# An antibody Fv against a D-Ala-D-Ala carboxypeptidase family metallohydrolase

The binder covers a mixed surface on this Pseudomonadota enzyme: parts of two helices, a loop rich in hydrophobic side chains, and a more polar loop leading into a strand near the C-terminus.

Target: MSERISPHFRRGEFACSCGCGFDTVDHGTLEILEATREHFGVPVTVTSGCRCPEYNARIGGAAHSQHKVSRAADIQVKGVDPDEVHDWIDANFPFVSLGRYDTFTHVDTRSDGPARWDG

Starting Fv: VH: EVQLVESGGGLVQPGGSLRLSCAASGFSLSSHHLHWVRQAPGKGLEWVAYISPDGKFTSYADSVKGRFTISADTSKNTAYLQMNSLRAEDTAVYYCARLDKTRGRRRRQKVSLLLEYWGQGTLVTVSS VL: DIQMTQSPSSLSASVGDRVTITCRASQSISSYLAWYQQKPGKAPKLLIYSGSSLQSGVPSRFSGSRSGTDFTLTISSLQPEDFATYYCQQTSLFSFTFGQGTKVEIK

Structure prediction before any mutation:
Amino acid sequence: MSERISPHFRRGEFACSCGCGFDTVDHGTLEILEATREHFGVPVTVTSGCRCPEYNARIGGAAHSQHKVSRAADIQVKGVDPDEVHDWIDANFPFVSLGRYDTFTHVDTRSDGPARWDG
Amino acid sequence: EVQLVESGGGLVQPGGSLRLSCAASGFSLSSHHLHWVRQAPGKGLEWVAYISPDGKFTSYADSVKGRFTISADTSKNTAYLQMNSLRAEDTAVYYCARLDKTRGRRRRQKVSLLLEYWGQGTLVTVSS
Amino acid sequence: DIQMTQSPSSLSASVGDRVTITCRASQSISSYLAWYQQKPGKAPKLLIYSGSSLQSGVPSRFSGSRSGTDFTLTISSLQPEDFATYYCQQTSLFSFTFGQGTKVEIK
């Protein structure tokens, strides 16, 4: 098992899906994920954490994606509608950036936020 | 109308404690972040702390962390700042302020965060 | 941490003058900057948000602009009620940082 980096998350959960080993996460982003986990009381899955430049390009990610700089996470909360997750983070952490998607919630700690968008 | 009223300021010895109150009316504290901002005599504004709408998440400036505690009682619609181990440099007018969000006109939006509603402030003097 | 460097720290001006105050962010904050006016003994009053948007009830002689990380508050024709201290504030991250203030005094 990978190194535990907070009460509910391990480093490997943020690893780039291509297997290159890129697996860091911004402290602020991790704090938001921990707060989300504590609030809903159920497992949070990081469906996308880090993306190296090559992998990001391969999957059609934005050139300036915050996943490329370890500031973003796409998450699902077990049994909780992505809109409910989005709305809760929006209310409690209005200074982070959020993307509303049909099957997950995107959160990032970009320095030029907060931004809001629909996927 | 939205109002915020601070109280509890006064003169205190170094090492002492005070509790400030911020009574809110015209809105519910369960719907907005509440912030404390202070201003030393003749000096600029310094952010101190915030509390989230559900009361579970707080943040503090490094200068007060470990000594100050922000809290809220939603049944009284009132936020508090418990200030312990007070120092001379904590002497200031303490304001509470509500965080508001605005949205742009475009589909993909930048959100402005602003402190539009402020209380009148309450003076805390820490002196031997 | 994002630092806000505000200049000048004070200035003297006459009624009718054009006054310019600058605030520089230590890194990009896009347009996430607000300007406040504060008179002695009063709480700060929001003037401008999002770098250039005028708050309701604020006179049109106030304007804000941005060039990169430099933000400018302009008072096109100073009025007697505009003698005050002005602060910028960024809110783009977890920290909420104010500039140190610019005192505008009567010449």

Binder residues are marked HC (heavy chain) or LC (light chain), and numbering is sequential along each chain shown. All structures and outcomes here come from computation, not from laboratory measurement. Each design is made from, and compared with, the best so far, called the working design.

## 1. HC L113Q

HC L113Q, in CDR-H3, comes out behind in the prediction and is dropped. The leucine rests against target P94, F95 and P114, whereas the glutamine variant cannot be placed reliably on the target. A polar amide is probably a poor partner for these nonpolar rings.

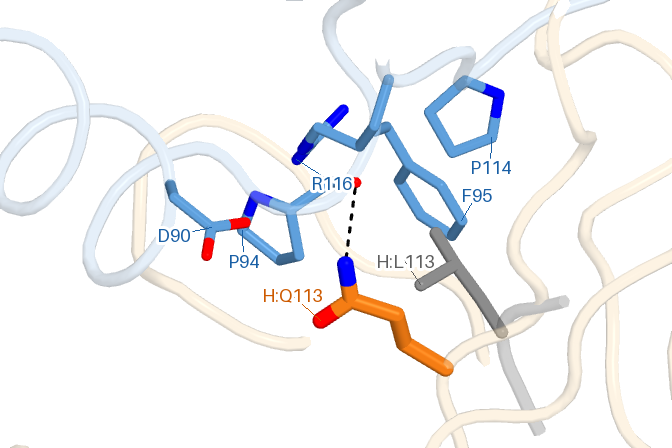
HC L113Q near target P94, F95 and P114, with the old side chain gray, the new one orange and target residues blue. Only one of the repeated predictions is pictured each time, with dashes for its possible hydrogen bonds; the description keeps to bonds found in a majority of the models.

## 2. HC H33D

HC H33D, in CDR-H1, is computed to be unfavorable, so histidine stays. It hydrogen-bonds to the backbone of target N92 and lies against P94 and F95. With aspartate, the binding geometry is uncertain. Losing the ring and bringing a charge to a hydrophobic patch could both contribute.

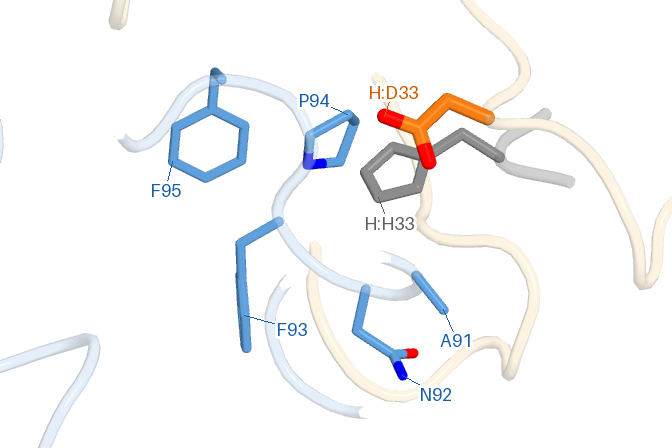
HC H33D beside target N92, P94 and F95.

## 3. LC S92I

With LC S92I, in CDR-L3, the modelled interface deteriorates, and the replacement is discarded. The serine only grazes target F95, and the variant yields no dependable arrangement. A branched side chain may crowd this spot, though the contacts do not establish that.

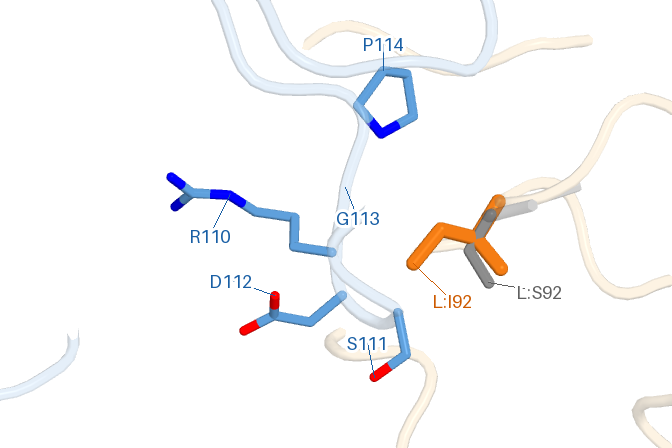
LC S92I, overlaid on the earlier design's pose, with target R110 through P114.

## 4. HC P53G

HC P53G, in CDR-H2, is predicted to be harmful and is not kept. Proline sits against target N92, while the glycine variant has no trustworthy pose. Glycine removes both the ring's contact surface and its restraint on the backbone, and either might matter.

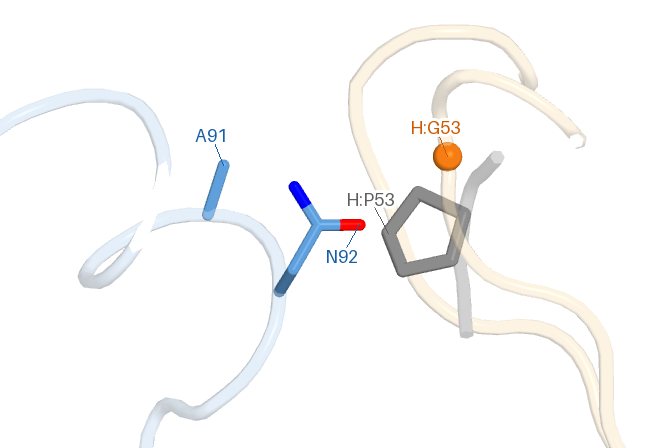
HC P53G next to target A91 and N92.

## 5. LC Y32N

LC Y32N, in CDR-L1, comes out ahead in the prediction and enters the working design. Tyrosine covers target D112, G113 and P114 and hydrogen-bonds to the P114 backbone. Asparagine instead bonds to the G113 backbone.

HC K110 also gains contact with target G113, so the smaller residue may let CDR-H3 settle closer. The gain comes despite HC R108 approaching the like-charged target R110.

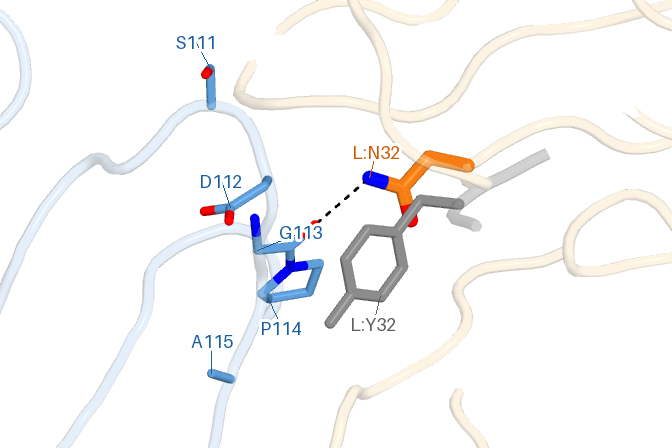
LC Y32N along target D112, G113 and P114.

## 6. HC F57W and HC T102R

HC F57W in CDR-H2 and HC T102R in CDR-H3 are together computed to be favorable, and both are carried forward. In the working design the phenylalanine touches target F93, and the larger tryptophan also reaches A35 and E38. Neither residue at HC 102 makes a stable target contact. This comparison cannot apportion the credit.

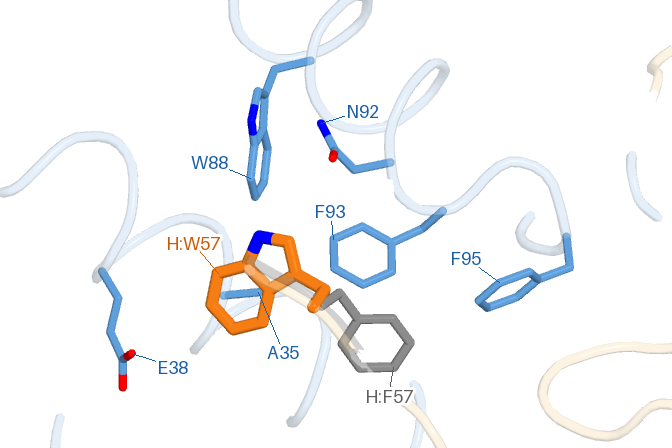
HC F57W among target A35, E38, W88 and F93.

## 7. LC S28A

LC S28A, in CDR-L1, is predicted to be harmless but no help, so serine remains. It merely brushes target S111, and alanine makes no lasting contact. The hydroxyl appears to contribute little at this edge of the interface.

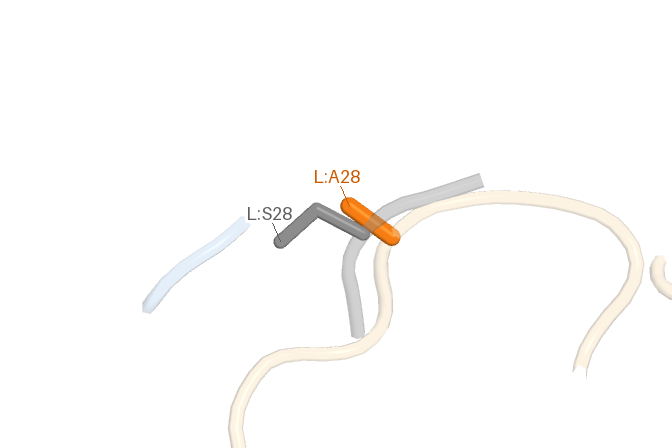
LC S28A, with no target residue near enough to draw.

## 8. HC Q109S

The modelled interface improves with HC Q109S, in CDR-H3, and the working design adopts it. Both residues form a backbone-to-backbone hydrogen bond with target R116, but serine gives up glutamine's additional packing there. HC R103 now leans on target R116 and loses its salt bridge to D90. The shorter side chain may make room for that rearrangement while preserving the backbone pairing.

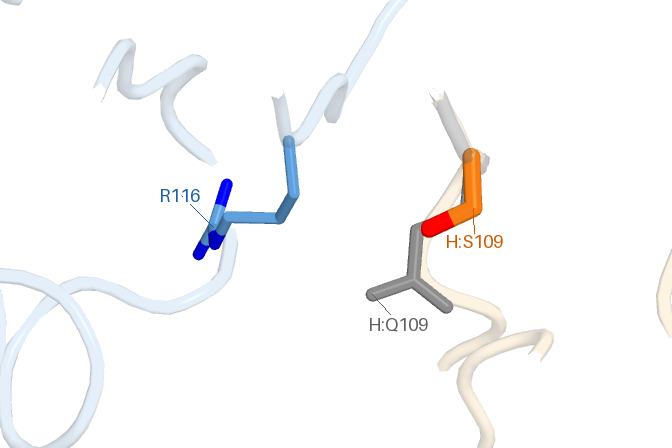
HC Q109S beside target R116.

## 9. HC W57F

Reversing an earlier replacement with HC W57F leaves the prediction essentially unchanged, and tryptophan is retained. Both rings contact target A35, W88 and F93. Phenylalanine loses the contact with N92, and HC P53 loses its contact with A91.

Either aromatic seems adequate. This hints that HC T102R contributed to the gain in design 6, although HC 109 has changed since then.

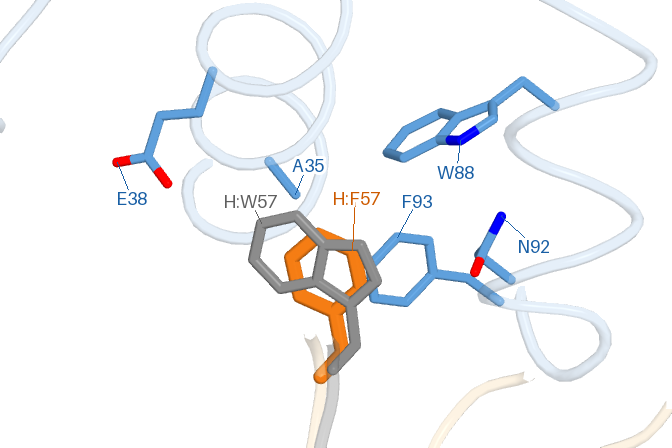
HC W57F with target A35, W88, N92 and F93.

## 10. HC Y50L and LC F96R

Combining HC Y50L in CDR-H2 with LC F96R in CDR-L3 is computed to be unfavorable, and neither is kept. Tyrosine lies against target F95, a contact leucine fails to hold. Both residues at LC 96 only skim F95.

HC W57 gains contact with target F95 and a hydrogen bond to E31, while HC S52 loses its bond to N92 and HC P53 its contact with A91. Poorer packing or a new charge near F95 could be responsible, and the two cannot be separated here.

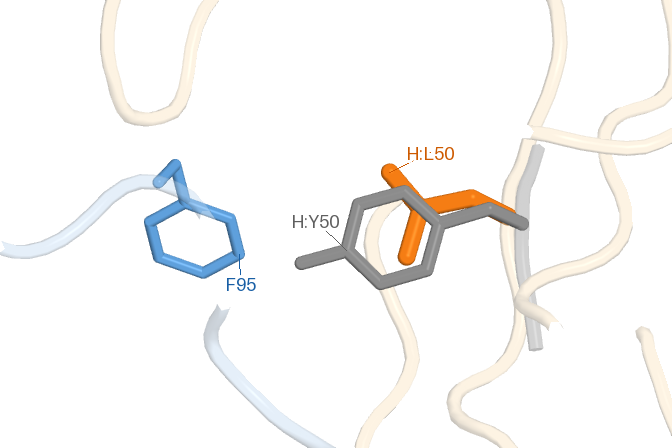
HC Y50L near target F95.

## 11. LC S30R

LC S30R, in CDR-L1, comes out far behind in the prediction and is rejected. Arginine might seem a natural partner for target D112, but it simply rests against that residue, as serine does, with no salt bridge. LC L93 even gains contact with target F95. The contacts do not explain so large a loss.

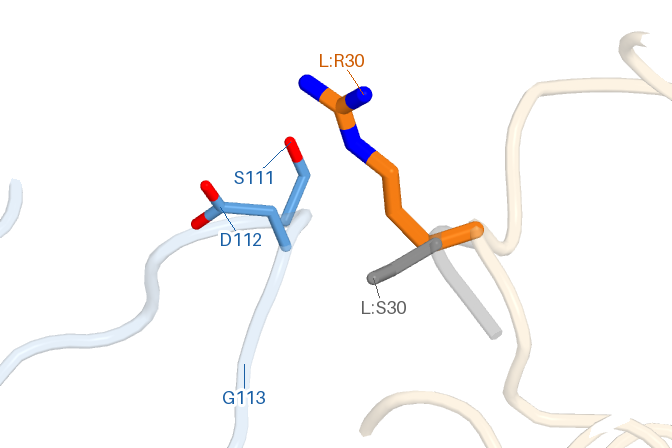
LC S30R alongside target S111, D112 and G113.

## 12. HC L114M

HC L114M, in CDR-H3, is predicted to be helpful and joins the working design. Neither side chain touches the target consistently, and HC H33 loses some packing against target N92. The contacts leave the gain unexplained, though an indirect effect on loop shape is possible.

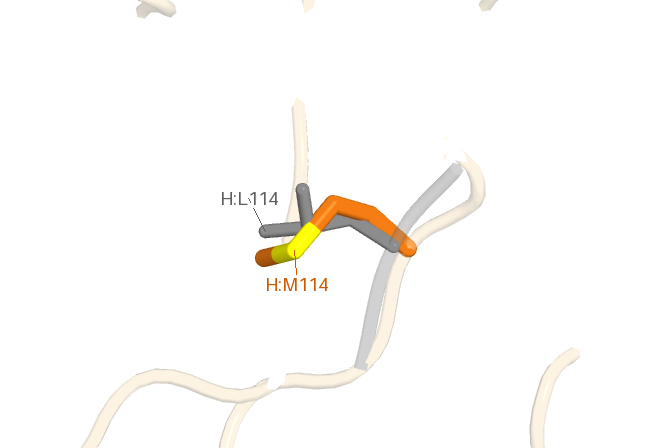
HC L114M, with no target residue within drawing range.

## 13. HC Y50M and HC L113W

With HC Y50M and HC L113W together, the modelled interface deteriorates sharply, and both are dropped. The original tyrosine meets target F95, and the leucine meets P94 and F95. The variant has no reliable placement. Both new residues are hydrophobic, which suggests that shape also matters around F95, but neither can be blamed individually.

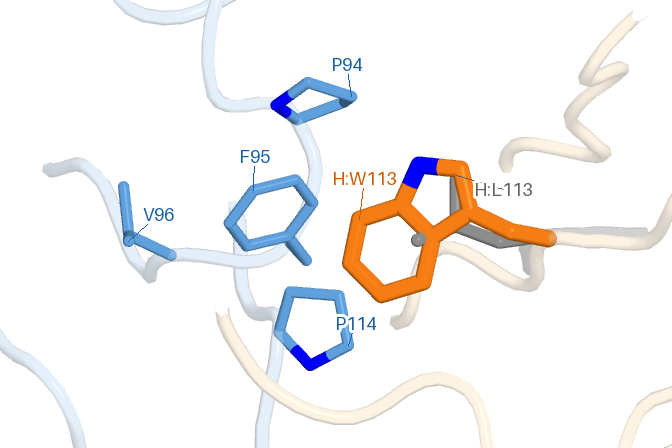
HC L113W near target P94, F95 and P114.

## 14. HC P53A

HC P53A is computed to be unfavorable, so proline stays. Its ring contacts target A91 and N92, whereas alanine offers a backbone hydrogen bond to N92. HC D54 gains a bond to target W88, but HC W57 trades E38, W88 and N92 for E31, and HC R108 nears the like-charged target R110. Since glycine also falls behind, the proline ring probably helps hold CDR-H2 in position.

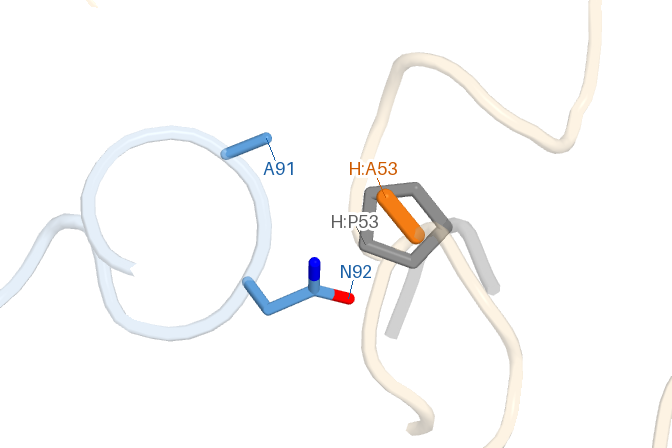
HC P53A beside target A91 and N92.

## 15. LC L93I

LC L93I, in CDR-L3, comes out behind in the prediction and is set aside. Leucine contacts target F95 and T109. Isoleucine keeps these and adds V96, but LC F96 loses its contact with target F95. Branching closer to the backbone may disturb the neighboring packing.

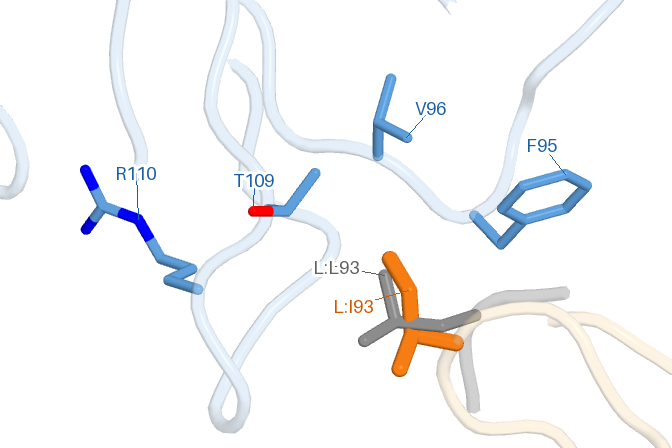
LC L93I with target F95, V96 and T109.

## What this target wants from a binder

The best design overall is design 12, which is predicted to be far better than the start and has a confidently modelled interface. It carries LC Y32N and HC F57W, T102R, Q109S and L114M.

Final Fv: VH: EVQLVESGGGLVQPGGSLRLSCAASGFSLSSHHLHWVRQAPGKGLEWVAYISPDGKWTSYADSVKGRFTISADTSKNTAYLQMNSLRAEDTAVYYCARLDKRRGRRRRSKVSLMLEYWGQGTLVTVSS VL: DIQMTQSPSSLSASVGDRVTITCRASQSISSNLAWYQQKPGKAPKLLIYSGSSLQSGVPSRFSGSRSGTDFTLTISSLQPEDFATYYCQQTSLFSFTFGQGTKVEIK

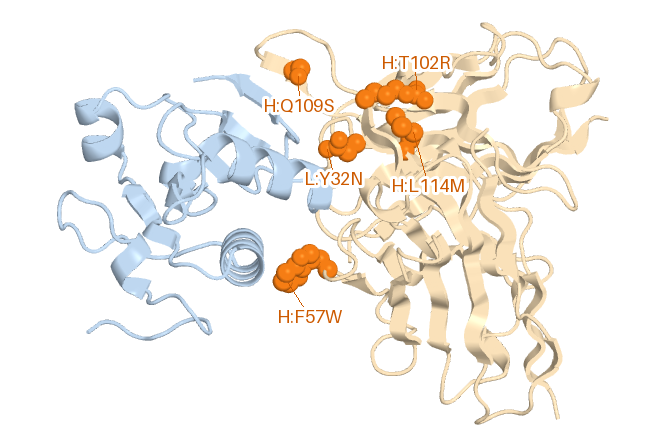
The final complex, with the target pale blue, the binder pale orange and side chains that differ from the start as orange spheres.

The predictions favor a fitted hydrophobic surround for target P94 and F95, supplied by HC H33, Y50 and L113 and LC L93, F94 and F96. At the helices, they favor proline at HC 53 and accept either phenylalanine or tryptophan at HC 57. Target N92 takes hydrogen bonds from HC H33, S52 and D54, while D90 forms a salt bridge with HC K101.

From target D112 to D118, the modelled interface relies largely on backbone hydrogen bonds. HC R107, S109 and V111 pair with target D118, R116 and P114, respectively, while HC K110 reaches D112 and LC N32 reaches G113. Compact polar residues are favored at LC 32 and HC 109. Methionine is favored at HC 114, despite making no steady target contact.

The predictions argue against glutamine at HC 113, aspartate at HC 33, glycine or alanine at HC 53, isoleucine at LC 92 or 93, and especially arginine at LC 30. They also counsel caution in reshaping the residues around target F95, where both paired replacements fall behind.